The target was an HPt domain-containing protein from Myxococcota.

Target sequence: MSTTEESLFAQRAAAGALPYADLLAGRMAEIATALRDGRDQAALAALGDSTDDLEHFLRFLILIQDSVGERSPDQSLAVRDYHEHILGILEGLQPALGHADLVEVADTLEDDLAPSLRSYRDLDAAVQSALSPP

Starting nanobody, numbered sequentially like the target: QVQLVESGGGLVQAGGSLRLSCAASGFTFPIARIAWYRQAPGKEREWVAAIYALLNLKRYADSVKGRFTISRDNAKNTVYLQMNSLKPEDTAVYYCNVRTLTDYGGTEDYWGQGTQVTVSA

Here is the predicted structure of the unmutated complex.
């Protein structure tokens, strides 16, 4: 991918990042509700379906971090810290899934992951400004 | 180039066991999910089991839960389906499906050629 193509892709990723994060946050909250309602199979199916989108979002954050770093090191660090925060929640979720502790899964999705996805709004304006043409 | 090679099918008596393998190679994008599907004569292809790279999540269709186990050998880039307590209803062609992430938030699915499993009464 050329430098021009990378820059355009990063601008697209940044423009879509907040609505994408909000969509994922809503899905995480809905999955938590389904788990609390005892709809375990439906909830785990929805979680599985969401893993593709979560992975794409994580890859978007890396691309945004790199592209912003060319113009704004402080904003690049903020994106990196946000990305590492999301990864930490996901890593913590794995043992709960492995032990089938679905109460802990629901708690993590609703109380940690969904709010953290929504908190991308605190970065969005600065990120988009840093990637905008002069 | 992408290659998916299923193996391990065959003829087995009811109550028996088989282990299917799906060896994946040649992928340039990250593999997000590996799944097994099956298609019995005269029926539509149905999902059987999946393993997801993110969260290491494993899921099973209700008809096979407790009898089938999906697993992955990362070193060999191979996914297995251990099938125990086989029933005549499990007779089908079993297909490996690999889903990769692509640029721009998309996914692509790749299918193997299938391996026949026949369970006799």
């Amino acid at each position: 991918m050329s430098t021009t193509e990378e820059s355009l892709f990063a601008q697209r990723a940044a423009a879509g990042a907040l609505p994408y994060a909000d969509l994922l946050a809503g899905r995480m909250a809905e999955i938590a509700t389904a788990l609390r309602d005892g709809r375990d199979q439906a909830a785990l199916a929805a979680l599985g379906d969401s893993t593709d989108d979560l992975e794409h979002f994580l890859r978007f954050l890396i691309l945004i971090q790199d592209s912003v770093g060319e113009r704004s090191p402080d904003q690049s660090l903020a994106v990196r810290d946000y990305h590492e925060h999301i990864l930490g929640i996901l890593e913590g979720l794995q043992p709960a899934l492995g032990h089938a502790d679905l109460v802990e899964v629901a708690d993590t999705l609703e109380d940690d992951l969904a709010p953290s996805l929504r908190s991308y709004r605190d970065l969005d304006a600065a990120v988009q400004s840093a990637l905008s043409p002069p | 180039q992408v290659q998916l090679v299923e193996s391990g099918g065959g003829l087995v008596q009811a109550g028996g066991s088989l282990r299917l393998s799906c060896a994946a190679s040649g992928f340039t994008f990250p593999i997000a999910r590996i799944a097994w599907y099956r298609q019995a004569p005269g029926k539509e292809r149905e999902w059987v089991a999946a393993i997801y790279a993110l969260l290491n999540l494993k899921r099973y269709a209700d008809s096979v839960k407790g009898r089938f186990t999906i697993s992955r050998d990362n070193a060999k880039n191979t996914v297995y389906l251990q099938m125990n307590s086989l029933k005549p209803e499990d007779t089908a062609v079993y297909y490996c499906n690999v889903r990769t992430l692509t640029d721009y938030g998309g996914t692509e699915d790749y299918w193997g050629q299938g391996t026949q499993v026949t369970v006799s009464a």

All structures and binding outcomes described here were computed, and none was measured.

## Trial 1

The nanobody containing proline 30 to serine, leucine 55 to glutamate and threonine 107 to valine was predicted to bind far more loosely, and no reliable complex emerged. Binder Pro30 had grazed target Arg59, and binder Thr107 had rested against target Asp52. Leu55, in the binder's CDR2 loop, had nestled among target Leu47, Leu90, Leu93 and Leu97. Burying a charge among those leucines was probably costly, although the three swaps were not separated.

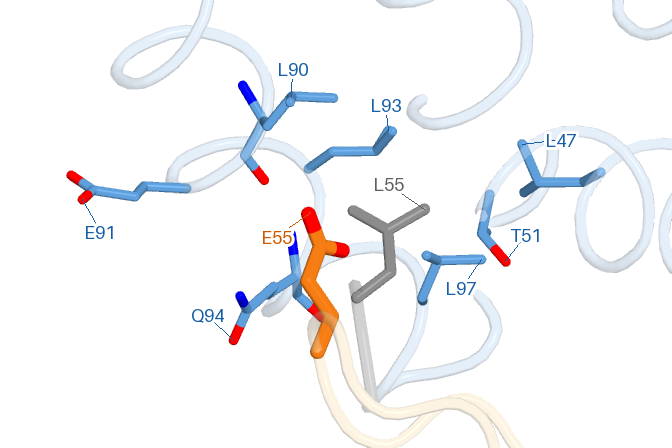
Leucine 55 to glutamate on the earlier pose, near target Leu47, Leu90, Leu93 and Leu97, with the old side chain gray, the new one orange and target residues blue. Here and below, any dashes link polar atoms that lie close in one sampled model; the discussion ignores those that don't recur across predictions.

## Trial 2

With alanine 32 to serine and tyrosine 104 to phenylalanine, predicted affinity was higher than that of the starting design. In CDR1, Ala32 had only brushed target Asp52 and Glu55, whereas serine's hydroxyl allowed a hydrogen bond to Asp52. In CDR3, Phe104 kept tyrosine's contact with target Phe9, and elsewhere binder Arg59 reached target Leu44. The hydrogen bond was a plausible source of the gain, but neither swap was tested alone. This became the best design so far.

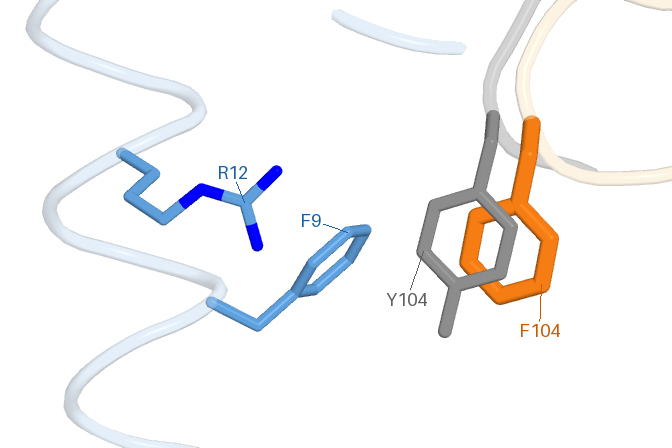
Tyrosine 104 to phenylalanine beside target Phe9 and Arg12.

## Trial 3

Introduced into the best design so far, serine 32 to methionine, tyrosine 52 to arginine and aspartate 103 to isoleucine severely impaired predicted binding, leaving the pose uncertain. Methionine could not replace serine's hydrogen bond to target Asp52, nor isoleucine the salt bridge from binder Asp103 to target Arg59. Arginine also put a flexible, charged chain where the binder's Tyr52 ring had covered target Gly48. Any of these could have contributed.

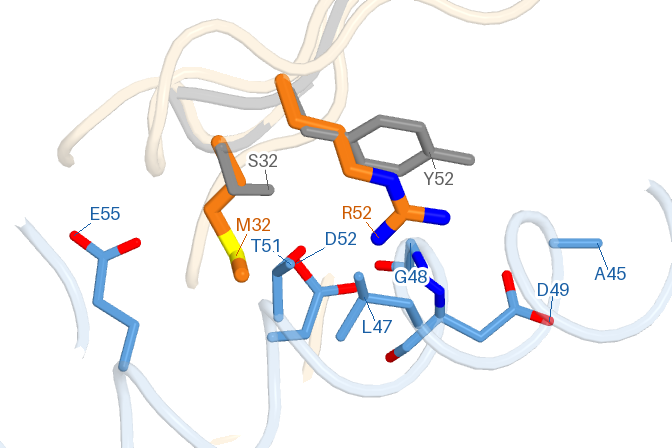
Tyrosine 52 to arginine and serine 32 to methionine on the earlier pose, near target Gly48 and Asp52.

## Trial 4

Once tyrosine 52 to leucine, leucine 57 to lysine and leucine 101 to arginine were introduced, the modelled interaction weakened greatly, with no dependable structure. The binder gave up its ring over target Gly48 and gained a charge where Leu57 had met target Leu47. Binder Leu101 had lain along target Asp52, Glu55 and His56. Arginine might have seemed suited to those acids, but target Arg59 was also nearby, and any benefit was not evident in this combination.

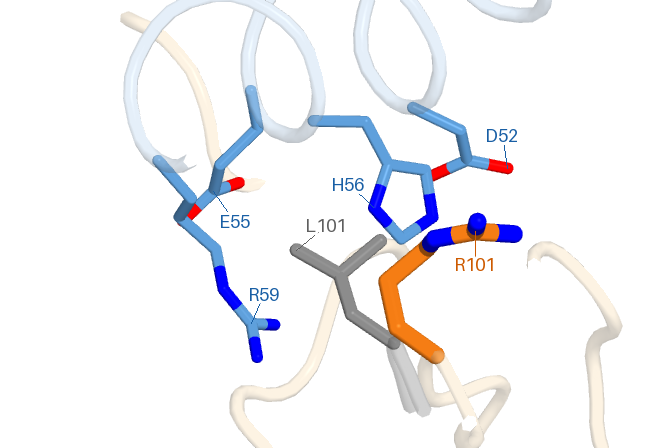
Leucine 101 to arginine on the earlier pose, near target Asp52, Glu55, His56 and Arg59.

## Trial 5

The sequence containing aspartate 103 to glutamate was predicted to bind more loosely. Binder Asp103 had formed a salt bridge with target Arg59, while glutamate made only a glancing contact with target Phe9. The charge was unchanged, so the extra methylene group apparently moved the carboxylate away from its partner. The trial 2 design remained the best so far.

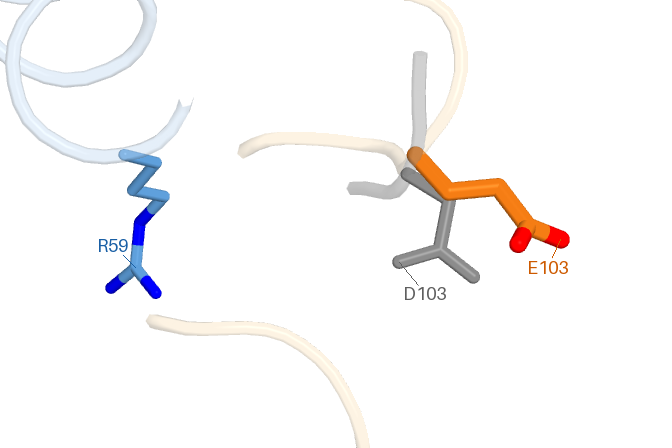
Aspartate 103 to glutamate with target Arg59.

## Trial 6

For the variant with leucine 57 to phenylalanine, threonine 102 to leucine and phenylalanine 104 to tyrosine, computed affinity was about the same as that of the best design so far. Phe57 extended leucine's contact with target Leu47 to Leu44, Gly48 and Leu97, but neighbouring binder Leu55 lost its hold on Leu47. Binder position 102 stayed peripheral, Tyr104 still met target Phe9, and binder Asp62 came against target Gln41. The larger ring may have redistributed contacts without adding much. These swaps were not kept.

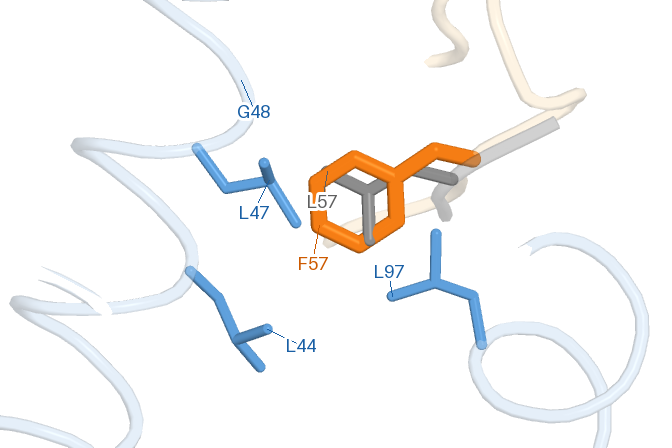
Leucine 57 to phenylalanine among target Leu44, Leu47, Gly48 and Leu97.

## Trial 7

Placed in the best design so far, serine 32 to glycine and leucine 54 to phenylalanine sharply reduced predicted binding, and the binder could not be placed with confidence. Glycine removed the hydroxyl that had bonded to target Asp52. Binder Leu54 had fitted against target Thr51 and Leu54, with its backbone hydrogen-bonded to target Gln94. A rigid ring may have been too bulky there, though the missing hydroxyl could also have mattered.

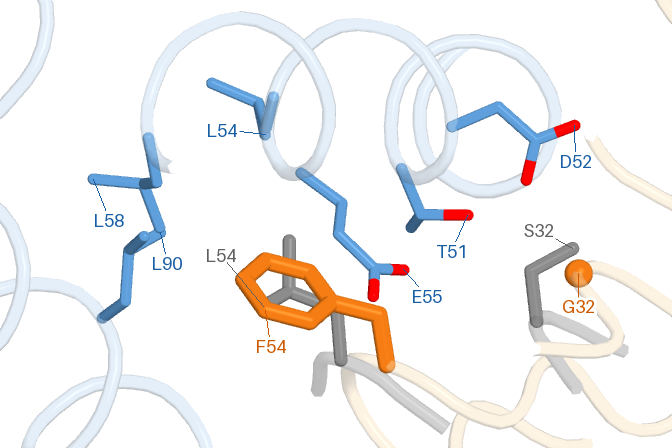
Leucine 54 to phenylalanine and serine 32 to glycine, near target Thr51, Asp52 and Leu54.

## Trial 8

Once isoleucine 34 to valine, alanine 53 to leucine and aspartate 103 to glutamate were introduced, the predicted interaction strengthened. The contacts did not explain why. Binder positions 34 and 53 had no consistent target contact before or after, and Glu103 again gave up the salt bridge to target Arg59, merely skimming Met1 and Phe9. Binder Gly105 also lost its backbone hydrogen bond to target His56.

Because Glu103 alone had been unfavourable, the gain presumably depended on one or both of the other swaps, perhaps through loop shape. All three were carried forward.

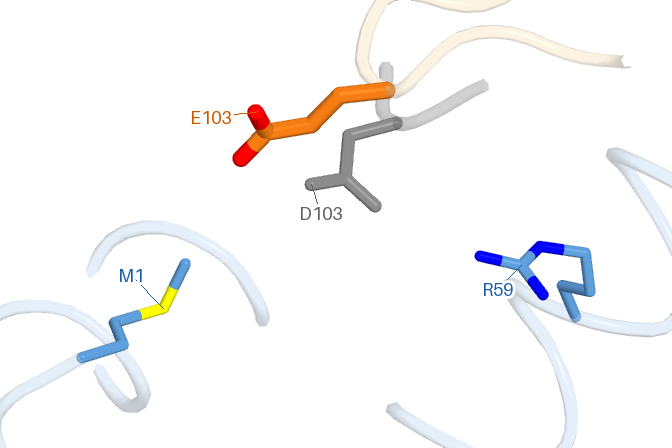
Aspartate 103 to glutamate with target Met1 and Arg59.

## Trial 9

The sequence containing leucine 57 to proline and leucine 101 to isoleucine was predicted to bind far more loosely, without a trustworthy pose. Binder Leu57 had touched target Leu47 and Leu97, and proline both shortened that reach and constrained the backbone. Isoleucine branches closer to the backbone than leucine, which may have spoiled the fit against target Asp52, Glu55 and His56. The two effects could not be disentangled.

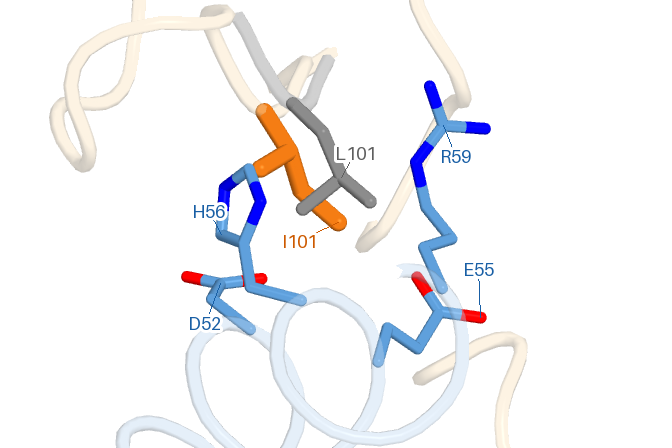
Leucine 101 to isoleucine on the earlier pose, near target Asp52, Glu55, His56 and Arg59.

## Trial 10

With serine 32 to aspartate, leucine 54 to tyrosine and leucine 55 to arginine, expected affinity was far below that of the best design so far, and the binding geometry was unresolved. Aspartate put a negative charge where serine had bonded to target Asp52. Tyrosine added bulk where leucine had met target Thr51 and Leu54, and arginine brought a charge to the target's leucine cluster. Each was a plausible liability.

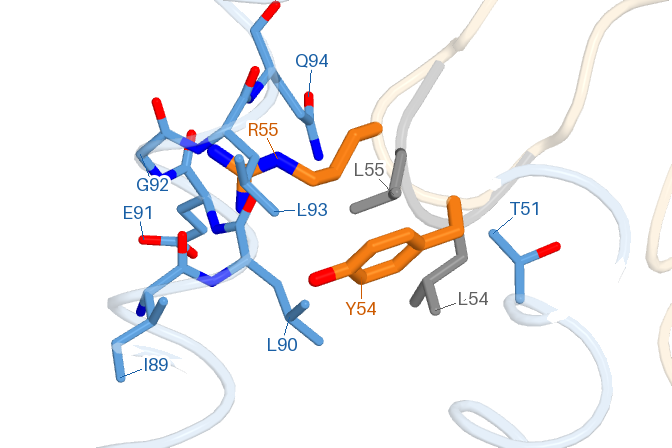
Leucine 54 to tyrosine and leucine 55 to arginine on the earlier pose, near target Thr51, Leu90, Leu93 and Gln94.

## Trial 11

Swapped into the best design so far, tyrosine 52 to glutamate, leucine 57 to phenylalanine and threonine 102 to histidine greatly impaired modelled binding. Glu52 kept the contact with target Gly48 and gained a hydrogen bond to Thr51, but sat close to the like-charged target Asp52. Phe57 spread out as in trial 6, and His102, like threonine, only grazed target His56. Binder Leu54 lost target Thr51, and binder Arg59 lost target Leu44 and Ala45. Since Phe57 had been tolerated earlier, charge repulsion was the likeliest explanation.

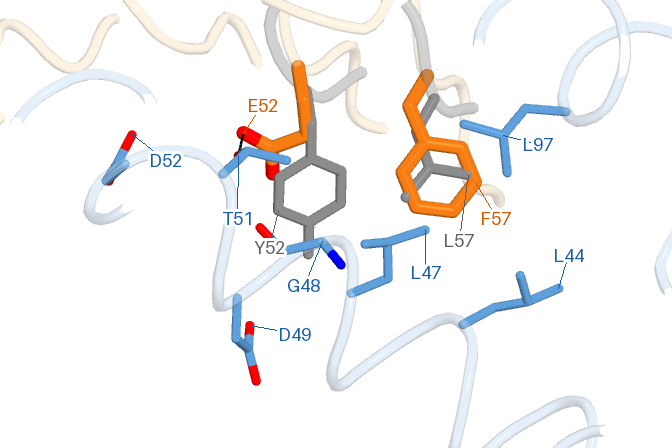
Leucine 57 to phenylalanine and tyrosine 52 to glutamate, near target Leu47, Gly48, Thr51 and Asp52.

## Trial 12

Once glycine 105 to proline was introduced, the predicted interaction strengthened. Glycine had lightly touched target Asp53 and His56, and proline only skimmed His56. The larger change was next door, where binder Phe104 settled against target Tyr20, His56 and Phe60. Proline restricts backbone rotation, so it probably held CDR3 in a shape that presented the ring to this aromatic patch. This became the best design so far.

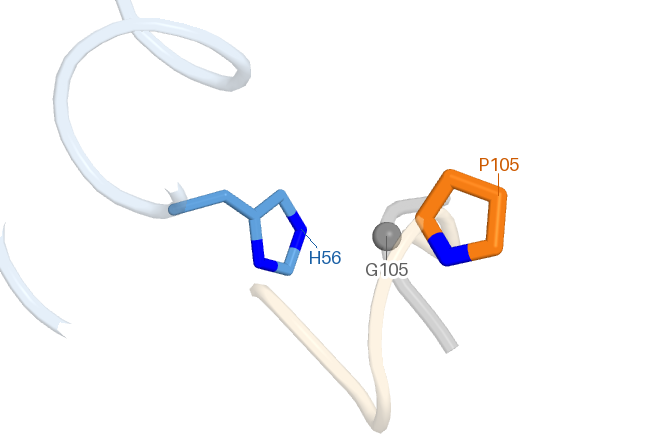
Glycine 105 to proline beside target His56.

## Trial 13

The sequence containing leucine 57 to alanine was predicted to bind far more loosely, and no convincing complex formed in the model. Alanine's methyl group was presumably too short to reach target Leu47 and Leu97 as leucine had. As a lone swap, this was direct evidence that the position mattered. Together with the tolerance of phenylalanine in trial 6, it suggested a need for a substantial hydrophobic side chain.

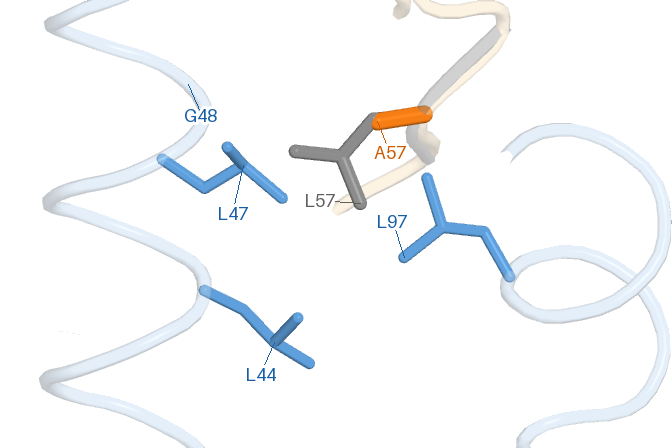
Leucine 57 to alanine on the earlier pose, near target Leu44, Leu47, Gly48 and Leu97.

## Trial 14

For the variant with proline 30 to glycine, arginine 59 to lysine and phenylalanine 104 to tryptophan, computed affinity was far lower than that of the best design so far, with no settled pose. Binder Pro30 had leaned on target Arg59, binder Arg59 on target Leu44 and Ala45, and binder Phe104 on the aromatic patch. Glycine may have loosened CDR1, while lysine kept the charge but lacked arginine's flat guanidinium group. Tryptophan's share could not be judged from this trial.

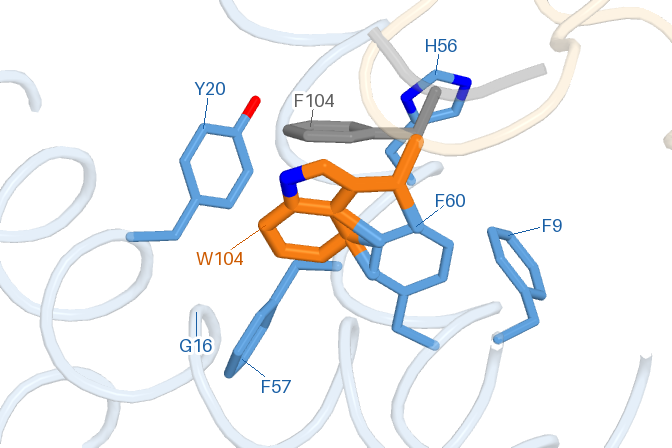
Phenylalanine 104 to tryptophan near target Tyr20, His56 and Phe60.

## Trial 15

Added to the best design so far, proline 30 to aspartate, leucine 55 to isoleucine and leucine 101 to phenylalanine badly impaired predicted binding, and the binder shifted position. Asp30 lacked proline's contact with target Arg59. Ile55 left the leucine cluster for target Tyr20 and Phe60, and Phe101 lay against target Leu23, Leu24, Arg27 and Asp53. Binder Phe104 lost target Tyr20 and His56, and binder Thr107 lost target Asp52. Keeping positions 55 and 101 hydrophobic was not enough in this combination, suggesting that shape also mattered.

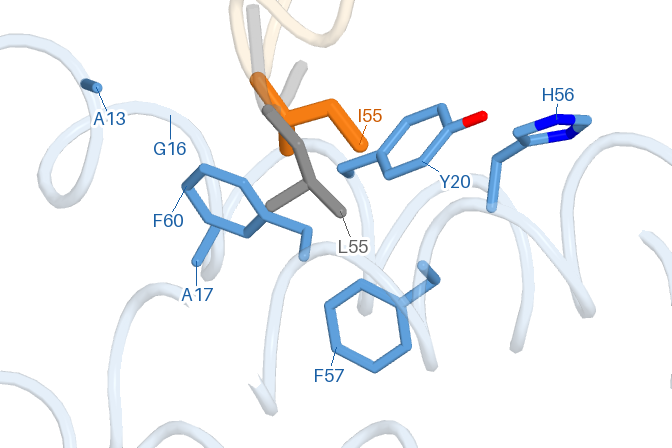
Leucine 55 to isoleucine, with the old binder laid onto the new pose, near target Tyr20 and Phe60.

## Trial 16

Once phenylalanine 104 to tryptophan was introduced alone, the modelled interaction persisted essentially unaltered. Tryptophan kept target Tyr20 and His56 and added a hydrogen bond to Tyr20, but it lost Phe60, and binder Leu54 lost target Leu90. These changes apparently balanced, and Phe104 was retained. The collapse in trial 14 therefore probably involved the swaps at position 30 or 59.

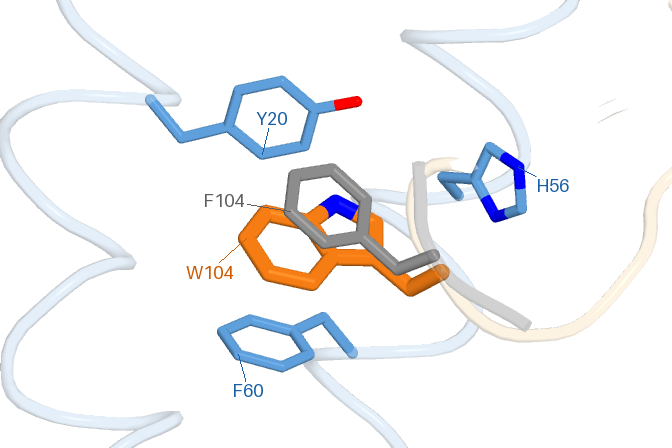
Phenylalanine 104 to tryptophan with target Tyr20, His56 and Phe60.

## Trial 17

The sequence containing tyrosine 52 to glycine, leucine 54 to serine and glycine 106 to threonine was predicted to bind far more loosely, and its placement was unreliable. The first two swaps stripped away side chains that had covered target Gly48, Thr51, Leu54 and Leu90. Threonine may also have disturbed the backbone hydrogen bond from binder Gly106 to target His56.

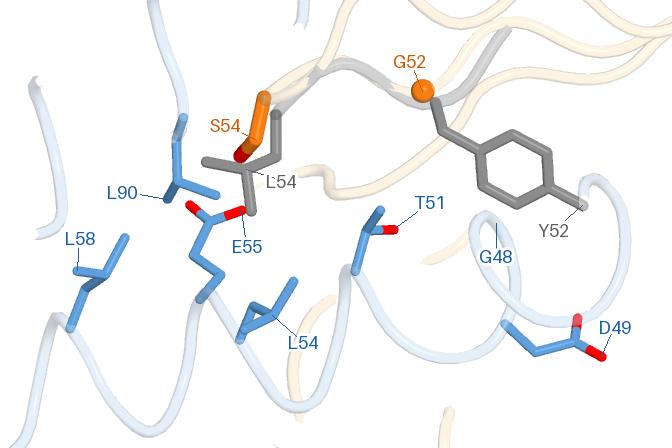
Leucine 54 to serine and tyrosine 52 to glycine on the earlier pose, near target Gly48, Thr51, Leu54 and Leu90.

## What the predictions favoured

The best design overall came from trial 12 and carried Ser32, Val34, Leu53, Glu103, Phe104 and Pro105. It had a confidently modelled interface and was predicted to bind far better than the starting nanobody.

Final sequence: QVQLVESGGGLVQAGGSLRLSCAASGFTFPISRVAWYRQAPGKEREWVAAIYLLLNLKRYADSVKGRFTISRDNAKNTVYLQMNSLKPEDTAVYYCNVRTLTEFPGTEDYWGQGTQVTVSA

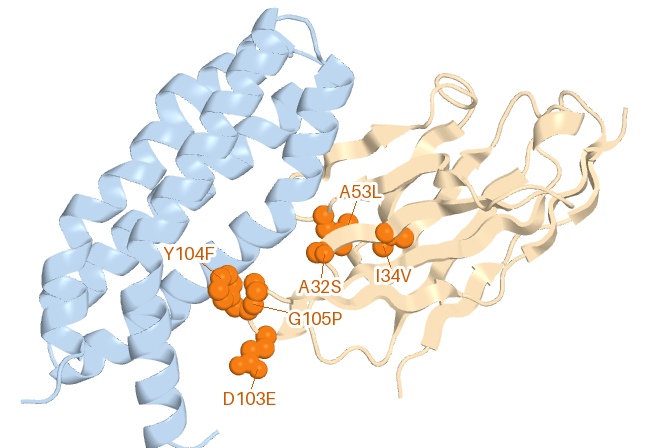
The final complex, with the target pale blue, the binder pale orange and side chains that differ from the start as orange spheres.

The predictions favoured hydrophobic side chains at binder positions 54, 55 and 57, covering target Leu47, Leu54, Leu90, Leu93 and Leu97. Leucine served at all three, with room for phenylalanine at 57. Beside them, binder Tyr52 covered target Gly48, and binder Arg59 lay against target Leu44 and Ala45.

Target Asp52 was served by a small hydrogen-bond donor at binder position 32 and a salt bridge from binder Arg99, with binder Leu101 and Thr107 alongside. Target Tyr20, His56 and Phe60 suited an aromatic ring at binder position 104, helped by Pro105, while binder Gly106 bonded to His56 through its backbone.

The predictions argued against shrinking binder Leu57 to alanine. Less conclusively, because the swaps came in groups, they disfavoured charges in the leucine cluster, acids near target Asp52, rings at binder position 54, and replacing binder Pro30, Tyr52 or Leu101.